The starting design is a nanobody modelled against a largely helical surface of a phage tail assembly chaperone protein (E, or 41 or 14). All structures and binding effects described here are predicted by computer, and none is a laboratory result.

Target sequence: MLSRESILAADDLPREEVSIPEWNGTVFVQTMTGTERDRLEAAYNKEPGKDFRARMAVATVCDETGKRLFSEKDILPLGTKSAAALDRILEVAMRLSAFTKKDVDALEGNSNASPSEDSASSSH

Starting nanobody: QLQLVESGGGLVQAGGSMRLSCAASGTFFAFLMGWHRQAPGKQRELVAKILVSRTDYDDSVKGRFTISRDNTKNTVYLQMNSLKVEDTAVYYCAAIDFFDTEEVYWGQGTQVTVSS

Predicted structure:
């Protein structure tokens, strides 16, 4: 039986070390908290796609203990950095965030492998 | 509602090349984009897919087809070289939205016909 205390103490945010050759080092990328995801979604809905690479880095890049390296003030400075470096972070962040049963079943090598006939964007 | 619009299909001679494009209407950041195809009498099959920059290809097209994307425009491309008659199919763009990973969005399809 889960309790308030066991839930709040749970280490439920997996993270992965990512090599960033453009920066000559590594960072960790961790899944988002509920608050971080809500903030990211709100910014996306307001201005879709704007600063998305930087905003994802702010929401997910951390040290080995899970402590975030960046905050909202860093969005603009991060936007001046290598797109390739930010894309390495983005790829891991998106992979870690997209674990649903459908995504897991389709991700042979961490990509969607099978089409579904129940798409909402049918041309029919 | 998100829509995907393919372009670039048509008729081409075997050995030729063709480039398909697919753009998402509106704005969103697609988690995964890709191309599938359905030949007459066959099941729809994956051709190529791309996460941010990581690509994966069906064995039948490796070395001949290249998938790429422009994440600032939510647009995916399929460069098809050394085309064969067996590549003849309706090609469909597919995408998964980052904020709705339970739904795969499909385009209307574009016919690619490779003549000998």
């Amino acid at each position: 039986m889960l309790s308030r205390e066991s839930i709040l103490a749970a280490d439920d945010l997996p993270r992965e070390e990512v090599s960033i050759p453009e920066w000559n080092g590594t960072v960790f990328v961790q899944t988002m908290t509920g608050t971080e995801r809500d903030r990211l979604e709100a910014a996306y809905n307001k201005e879709p796609g704007k600063d998305f690479r930087a905003r994802m880095a702010v929401a997910t890049v951390c040290d080995e203990t899970g402590k975030r390296l960046f905050s909202e003030k860093d969005i603009l400075p991060l936007g001046t950095k290598s797109a390739a470096a930010l894309d390495r972070i983005l790829e891991v962040a998106m992979r870690l965030s997209a674990f649903t049963k459908k995504d897991v079943d389709a991700l042979e090598g961490n990509s969607n492998a099978s089409p579904s006939e129940d798409s909402a964007s049918s041309s029919h | 509602q998100l829509q995907l619009v393919e372009s670039g299909g048509g008729l081409v001679q075997a050995g030729g090349s063709m480039r398909l494009s697919c753009a998402a209407s509106g704005t969103f950041f697609a988690f995964l984009m890709g191309w599938h195809r359905q030949a007459p009498g066959k099941q729809r099959e994956l051709v190529a897919k791309i996460l941010v920059s990581r690509t994966d290809y069906d064995d039948s097209v490796k070395g001949r087809f290249t998938i790429s994307r422009d994440n600032t425009k939510n647009t995916v491309y399929l460069q098809m070289n050394s085309l064969k008659v067996e590549d003849t199919a309706v090609y469909y763009c597919a995408a998964i939205d980052f904020f709705d990973t339970e739904e795969v969005y499909w385009g209307q399809g574009t016919q690619v016909t490779v003549s000998s």

Numbering runs sequentially along each chain, without an antibody scheme. In the binder's first binding loop, CDR1, Phe28 and Phe29 lie against target Tyr44. In CDR2, Ser53 hydrogen-bonds to target Glu91, while Phe98 and Phe99 of CDR3 cover mostly nonpolar surface. Each variant is compared with the parent sequence, the best design so far.

## Variant 1

Q: Binder Phe29 touches target Tyr44, Phe52, Leu90 and Met94, and binder Phe99 touches target Leu40, Glu41 and Tyr44. What do F29M and F99Y do together?

A: The pair comes out behind in the prediction. Its placement is uncertain, and neither swap can be singled out.

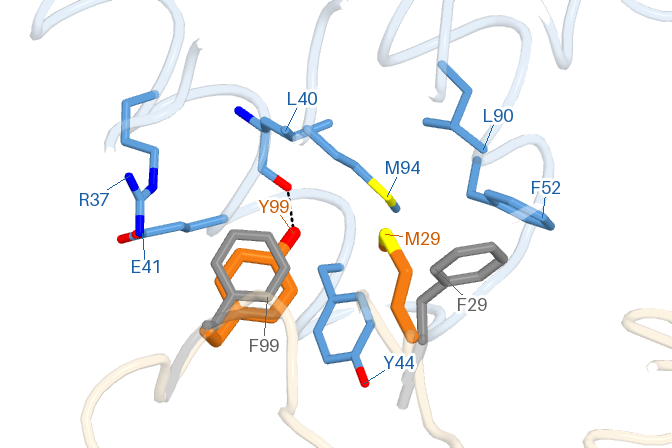
F29M and F99Y, with old side chains gray, new ones orange, and target residues including Leu40, Tyr44 and Phe52 blue. Here and below, any dashes link polar atoms that lie close in one sampled model; the discussion ignores those that don't recur across predictions.

## Variant 2

Q: Binder Tyr105, in CDR3, has no consistent target contact. How does Y105F fare?

A: It comes out level in the prediction. The binder shifts, but phenylalanine finds no lasting partner either, suggesting the hydroxyl matters little.

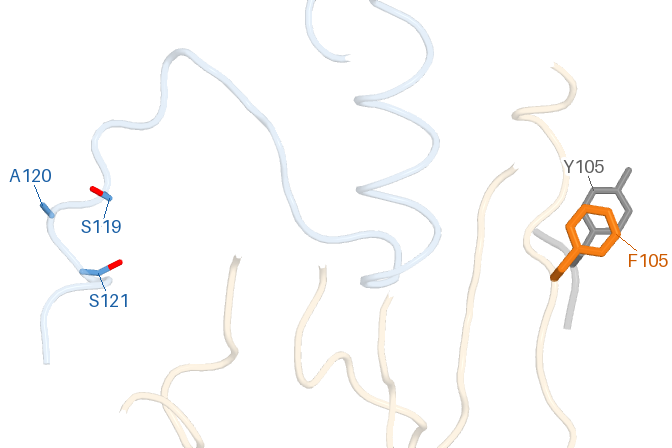
Y105F with target Ser119, Ala120 and Ser121.

## Variant 3

Q: What if Y105L removes the ring from that same unengaged binder position?

A: The prediction is essentially unchanged. The ring seems dispensable, though this variant cannot be placed reliably.

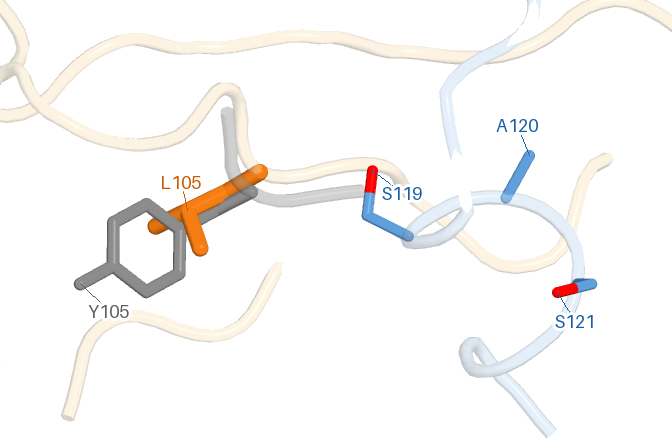
Y105L with target Ser119, Ala120 and Ser121.

## Variant 4

Q: Binder Thr101, in CDR3, grazes target Asp103. What follows from T101Q?

A: Variant and parent come out about even. Glutamine rests on target Phe99 and hydrogen-bonds to the backbone there and at Ser97. Binder Glu102 now nears target Asp103, and their repulsion may offset the gain.

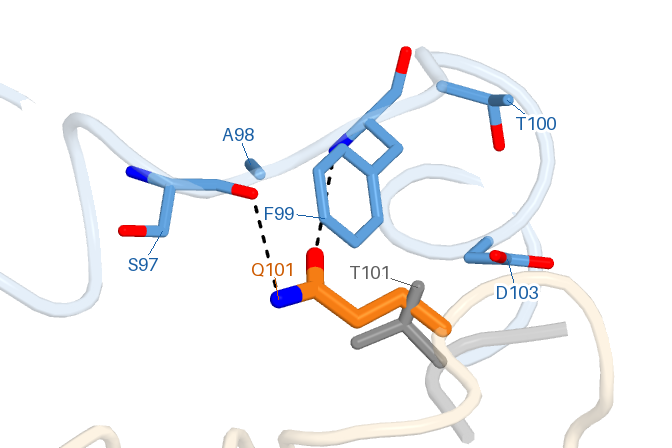
T101Q with target Ser97, Phe99 and Asp103.

## Variant 5

Q: Binder Phe99 lies against target Leu40, Glu41 and Tyr44. How does F99V compare?

A: Valine comes out behind in the prediction. No dependable arrangement emerges, but its short side chain probably cannot cover this stretch of helix.

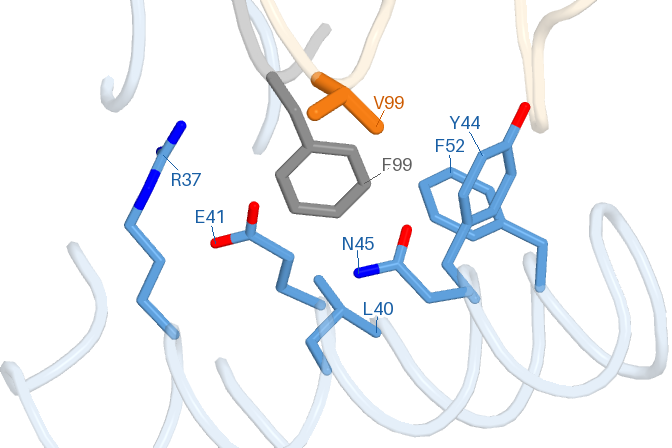
F99V laid onto the parent's pose, with target Leu40, Glu41 and Tyr44.

## Variant 6

Q: Binder Glu102, in CDR3, only brushes target Lys102. What does shortening it with E102D do?

A: The prediction stays about level. The binder moves and aspartate holds no regular contact, so this position probably contributes little.

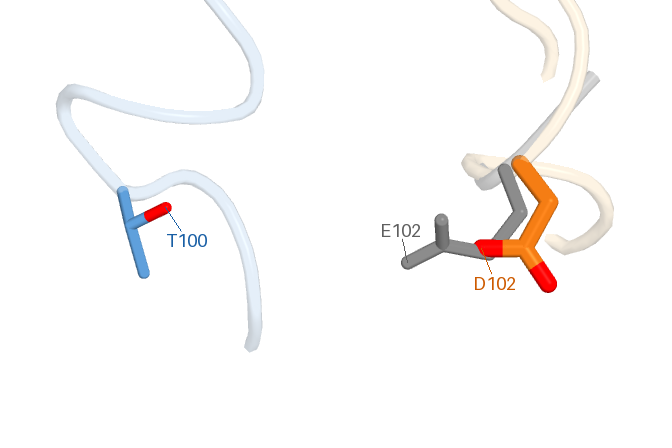
E102D with target Thr100.

## Variant 7

Q: Binder Phe31, in CDR1, rests on target Met94 and Ala98. What about the larger ring of F31W?

A: It comes out even, and the starting design remains the parent. The modelled placement is too uncertain to explain why.

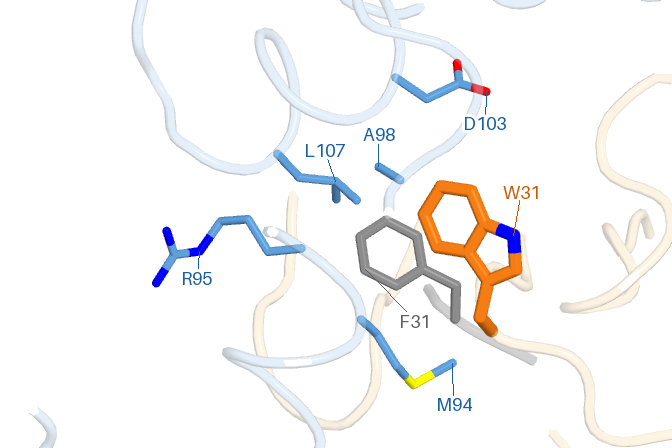
F31W with target Met94, Arg95 and Ala98.

## Variant 8

Q: Binder Arg54, in CDR2, skims target Glu91, while binder Asp100, in CDR3, lacks a steady partner. How do R54S and D100N fare together?

A: They come out far ahead in the prediction, and both enter the parent sequence. Ser54 meets target Glu91 and forms a backbone hydrogen bond with it.

The binder resettles, bringing its Ala30 onto target Tyr44 and Phe52, and its Leu32 onto target Phe99. Binder Phe29 loses its backbone bond to target Tyr44, and both it and binder Phe31 leave target Met94. Shedding a bulky arginine and two charges may permit a better fit, but neither swap can take sole credit.

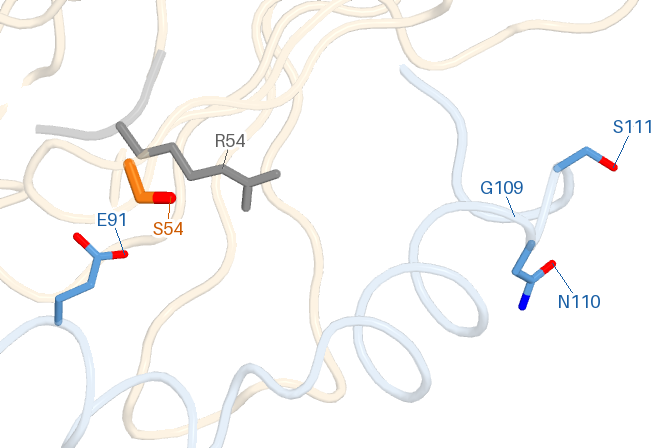
R54S with target Glu91, Gly109 and Asn110.

## Variant 9

Q: Binder Ser53 now has a backbone hydrogen bond with target Glu91. What does S53R do?

A: Arginine comes out ahead in the prediction and is carried forward. It keeps the bond and reaches target Asp87, so the longer polar side chain may suit this helix face.

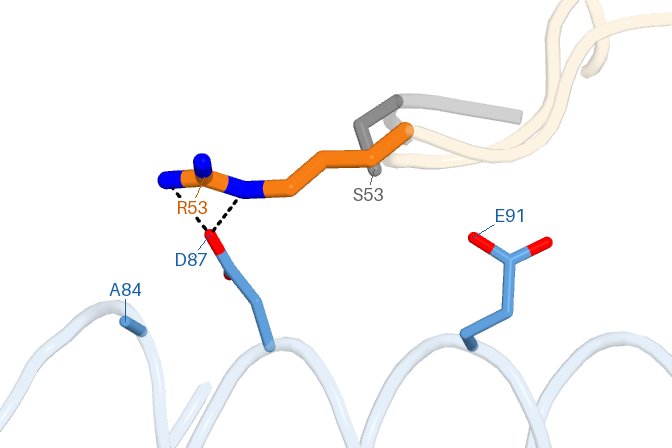
S53R with target Ala84, Asp87 and Glu91.

## Variant 10

Q: Binder Ile96, in CDR3, touches target Phe99, Asp103 and Leu107. How does I96L compare?

A: The two come out level, so isoleucine stays. Leucine loses target Leu107 but keeps the other partners, suggesting some tolerance of shape.

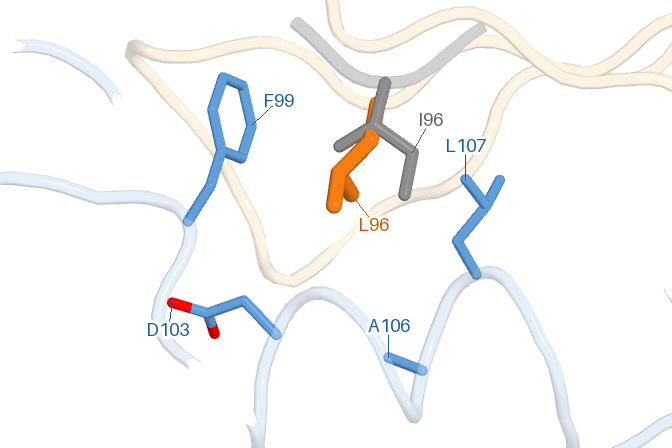
I96L with target Phe99, Asp103 and Leu107.

## Variant 11

Q: Binder Phe29 now sits against target Phe52, Arg53 and Leu90. What happens with F29I?

A: The swap comes out ahead in the prediction and joins the parent sequence. Isoleucine keeps those partners, and binder Val52 gains a backbone hydrogen bond with target Glu91. A more compact nonpolar side chain may let CDR2 settle better.

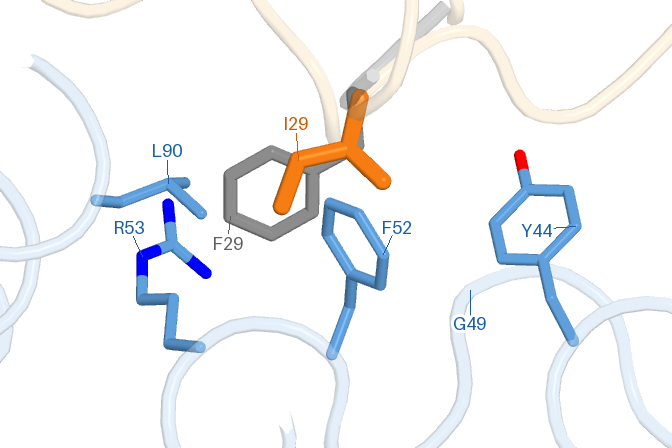
F29I with target Phe52, Arg53 and Leu90.

## Variant 12

Q: Binder Phe99 now contacts target Leu40, Glu41, Tyr44 and Phe52. What does F99Y do alone?

A: In the prediction it comes out far behind. Tyrosine touches the same residues, so the contacts offer no explanation. One possibility is that its hydroxyl is shielded from water without gaining a hydrogen bond.

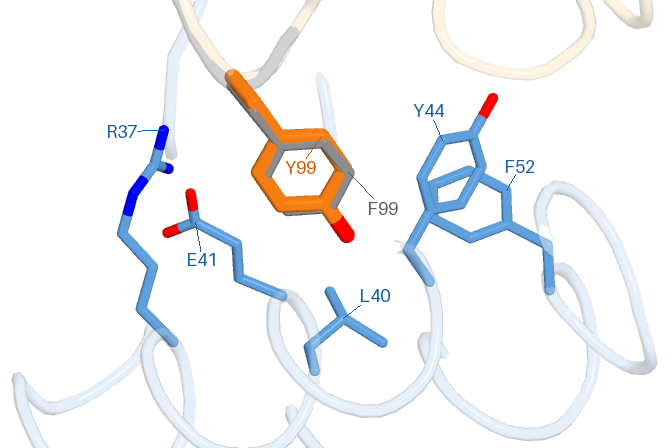
F99Y with target Leu40, Glu41, Tyr44 and Phe52.

## Variant 13

Q: Binder Ala94, at the base of CDR3, grazes target Leu107. Binder Phe98 nestles among target Met32, Met56, Met94, Ser97, Ala98 and Phe99, with a backbone hydrogen bond to target Arg37. What follows from A94R with F98K?

A: This variant comes out far behind in the prediction. Arg94 just brushes target Glu108, and Lys98 retains only target Phe99. The binder shifts, its Ala30 and Leu32 losing contacts while its Asn100 bonds to target Asn45. Charge in a nonpolar pocket is a plausible cause, though the swaps' effects cannot be separated.

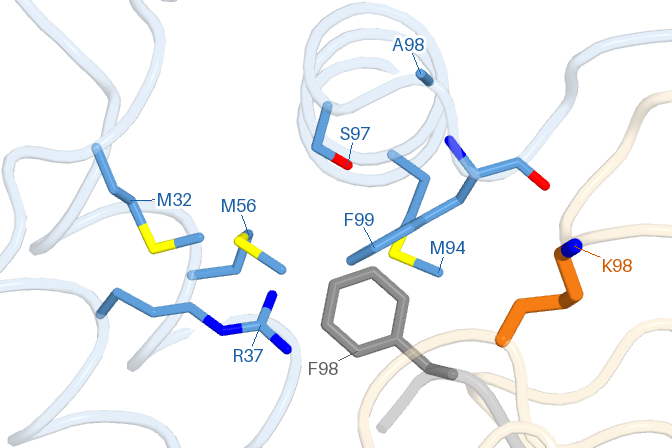
F98K with target Met32, Met56, Met94 and Phe99.

## Variant 14

Q: Binder Arg53 touches target Asp87 and the like-charged Arg88, with a backbone bond to target Glu91. How does R53Q fare?

A: It comes out even in the prediction, and arginine stays. Glutamine keeps only the backbone bond, so relief from repulsion may balance the lost packing. Positive charge appears unnecessary here.

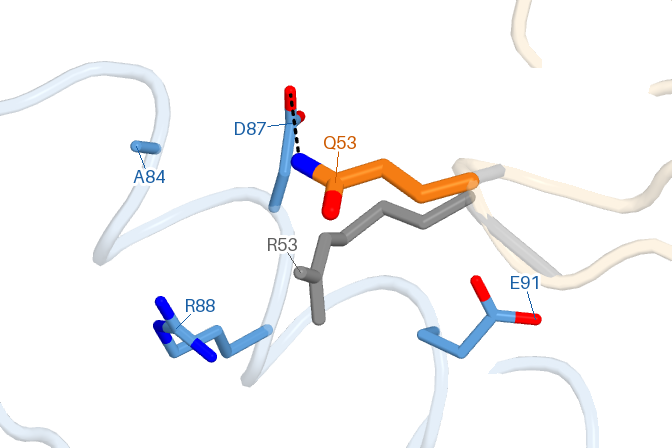
R53Q with target Asp87, Arg88 and Glu91.

## Variant 15

Q: Binder Thr27, in CDR1, leans on target Pro48. What does T27I change?

A: The prediction comes out level. Isoleucine only skims target Tyr44, Pro48 and Gly49, while binder Thr101 gains a hydrogen bond to target Asp103. These changes may cancel.

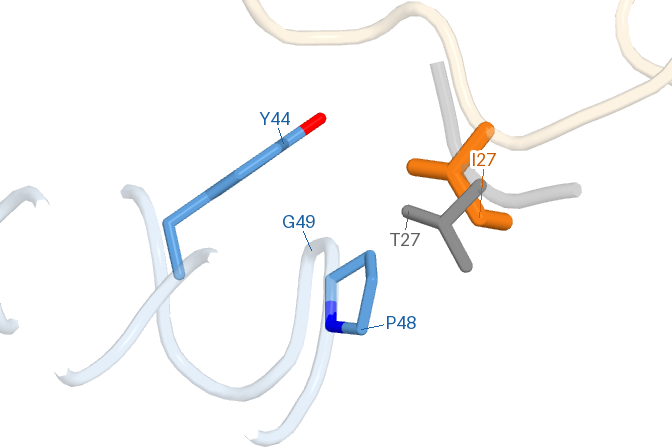
T27I with target Tyr44, Pro48 and Gly49.

## Variant 16

Q: Binder Leu51, in CDR2, lies across target Glu91, Met94, Arg95 and Phe99. What about L51R?

A: It comes out far behind in the prediction. Arginine forms a salt bridge with target Glu91, but sits near the target's positive Arg95 and leaves its Phe99. The binder shifts, pulling its Ile29 off target Arg53 and Leu90. Repulsion and disturbed packing probably outweigh the bridge.

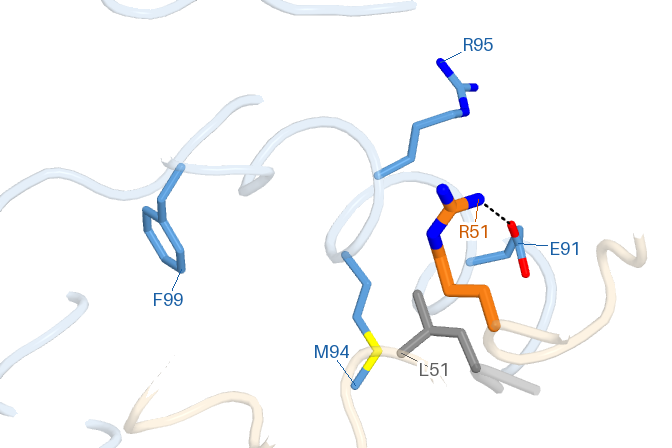
L51R with target Glu91, Met94, Arg95 and Phe99.

## Variant 17

Q: Binder Phe98 occupies the pocket lined by target Met32, Met56 and Met94. How does F98L compare?

A: Leucine comes out behind in the prediction. It keeps target Ala98, Phe99 and the backbone bond to Arg37, but loses the methionines. Despite new contacts elsewhere, it seems too small to replace the ring.

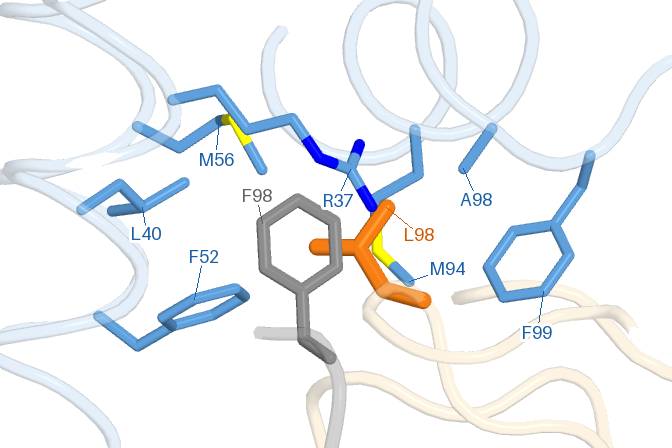
F98L with target Arg37, Met56, Met94 and Phe99.

## Variant 18

Q: With binder Phe98 still among those target methionines, what does F98D do?

A: Aspartate comes out far behind in the prediction. It touches only target Met94 and Phe99, and as the binder moves, its Val52 and Arg53 lose their backbone bonds to target Glu91. A small charged group likely underfills the pocket and is costly to remove from water.

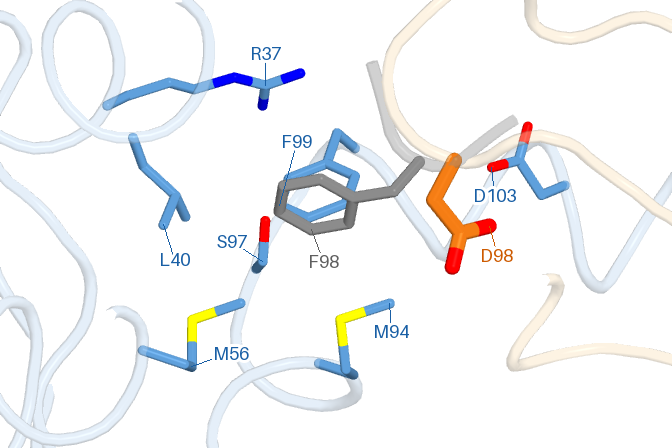
F98D with target Met56, Met94 and Phe99.

## What this target wants

The best design carries F29I, S53R, R54S and D100N. It comes out far ahead of the start in the prediction, with a confidently modelled interface.

Final nanobody: QLQLVESGGGLVQAGGSMRLSCAASGTFIAFLMGWHRQAPGKQRELVAKILVRSTDYDDSVKGRFTISRDNTKNTVYLQMNSLKVEDTAVYYCAAIDFFNTEEVYWGQGTQVTVSS

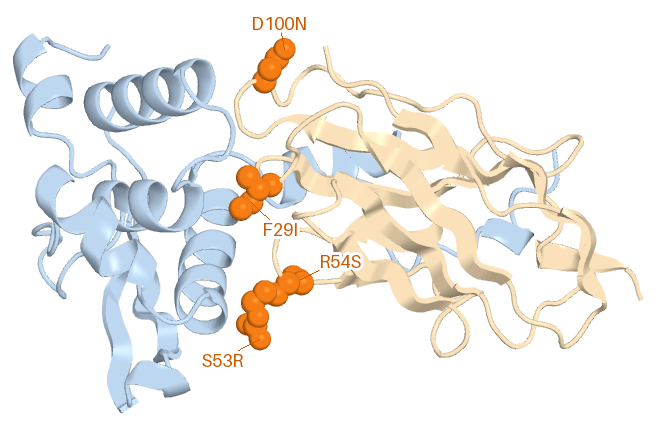
The final complex, with the target pale blue, the binder pale orange, and side chains that differ from the start as orange spheres.

The predictions favor phenylalanine at binder positions 98 and 99, the first filling the target's methionine pocket and the second covering its Leu40, Tyr44 and Phe52. They also favor compact nonpolar support from binder Ile29 and Leu51, and backbone hydrogen bonds between binder positions 52 to 54 and target Glu91. Position 53 accepts a long polar side chain, either arginine or glutamine, while Ser54 and Asn100 are supported only as a pair.

The swaps tried at binder positions 27, 31, 96, 101, 102 and 105 make little predicted difference. For modelled binding, the changes to avoid are a smaller side chain at 98 or 99, a hydroxyl on the ring at 99, charge at 98, and arginine at 51, even though it offers a salt bridge.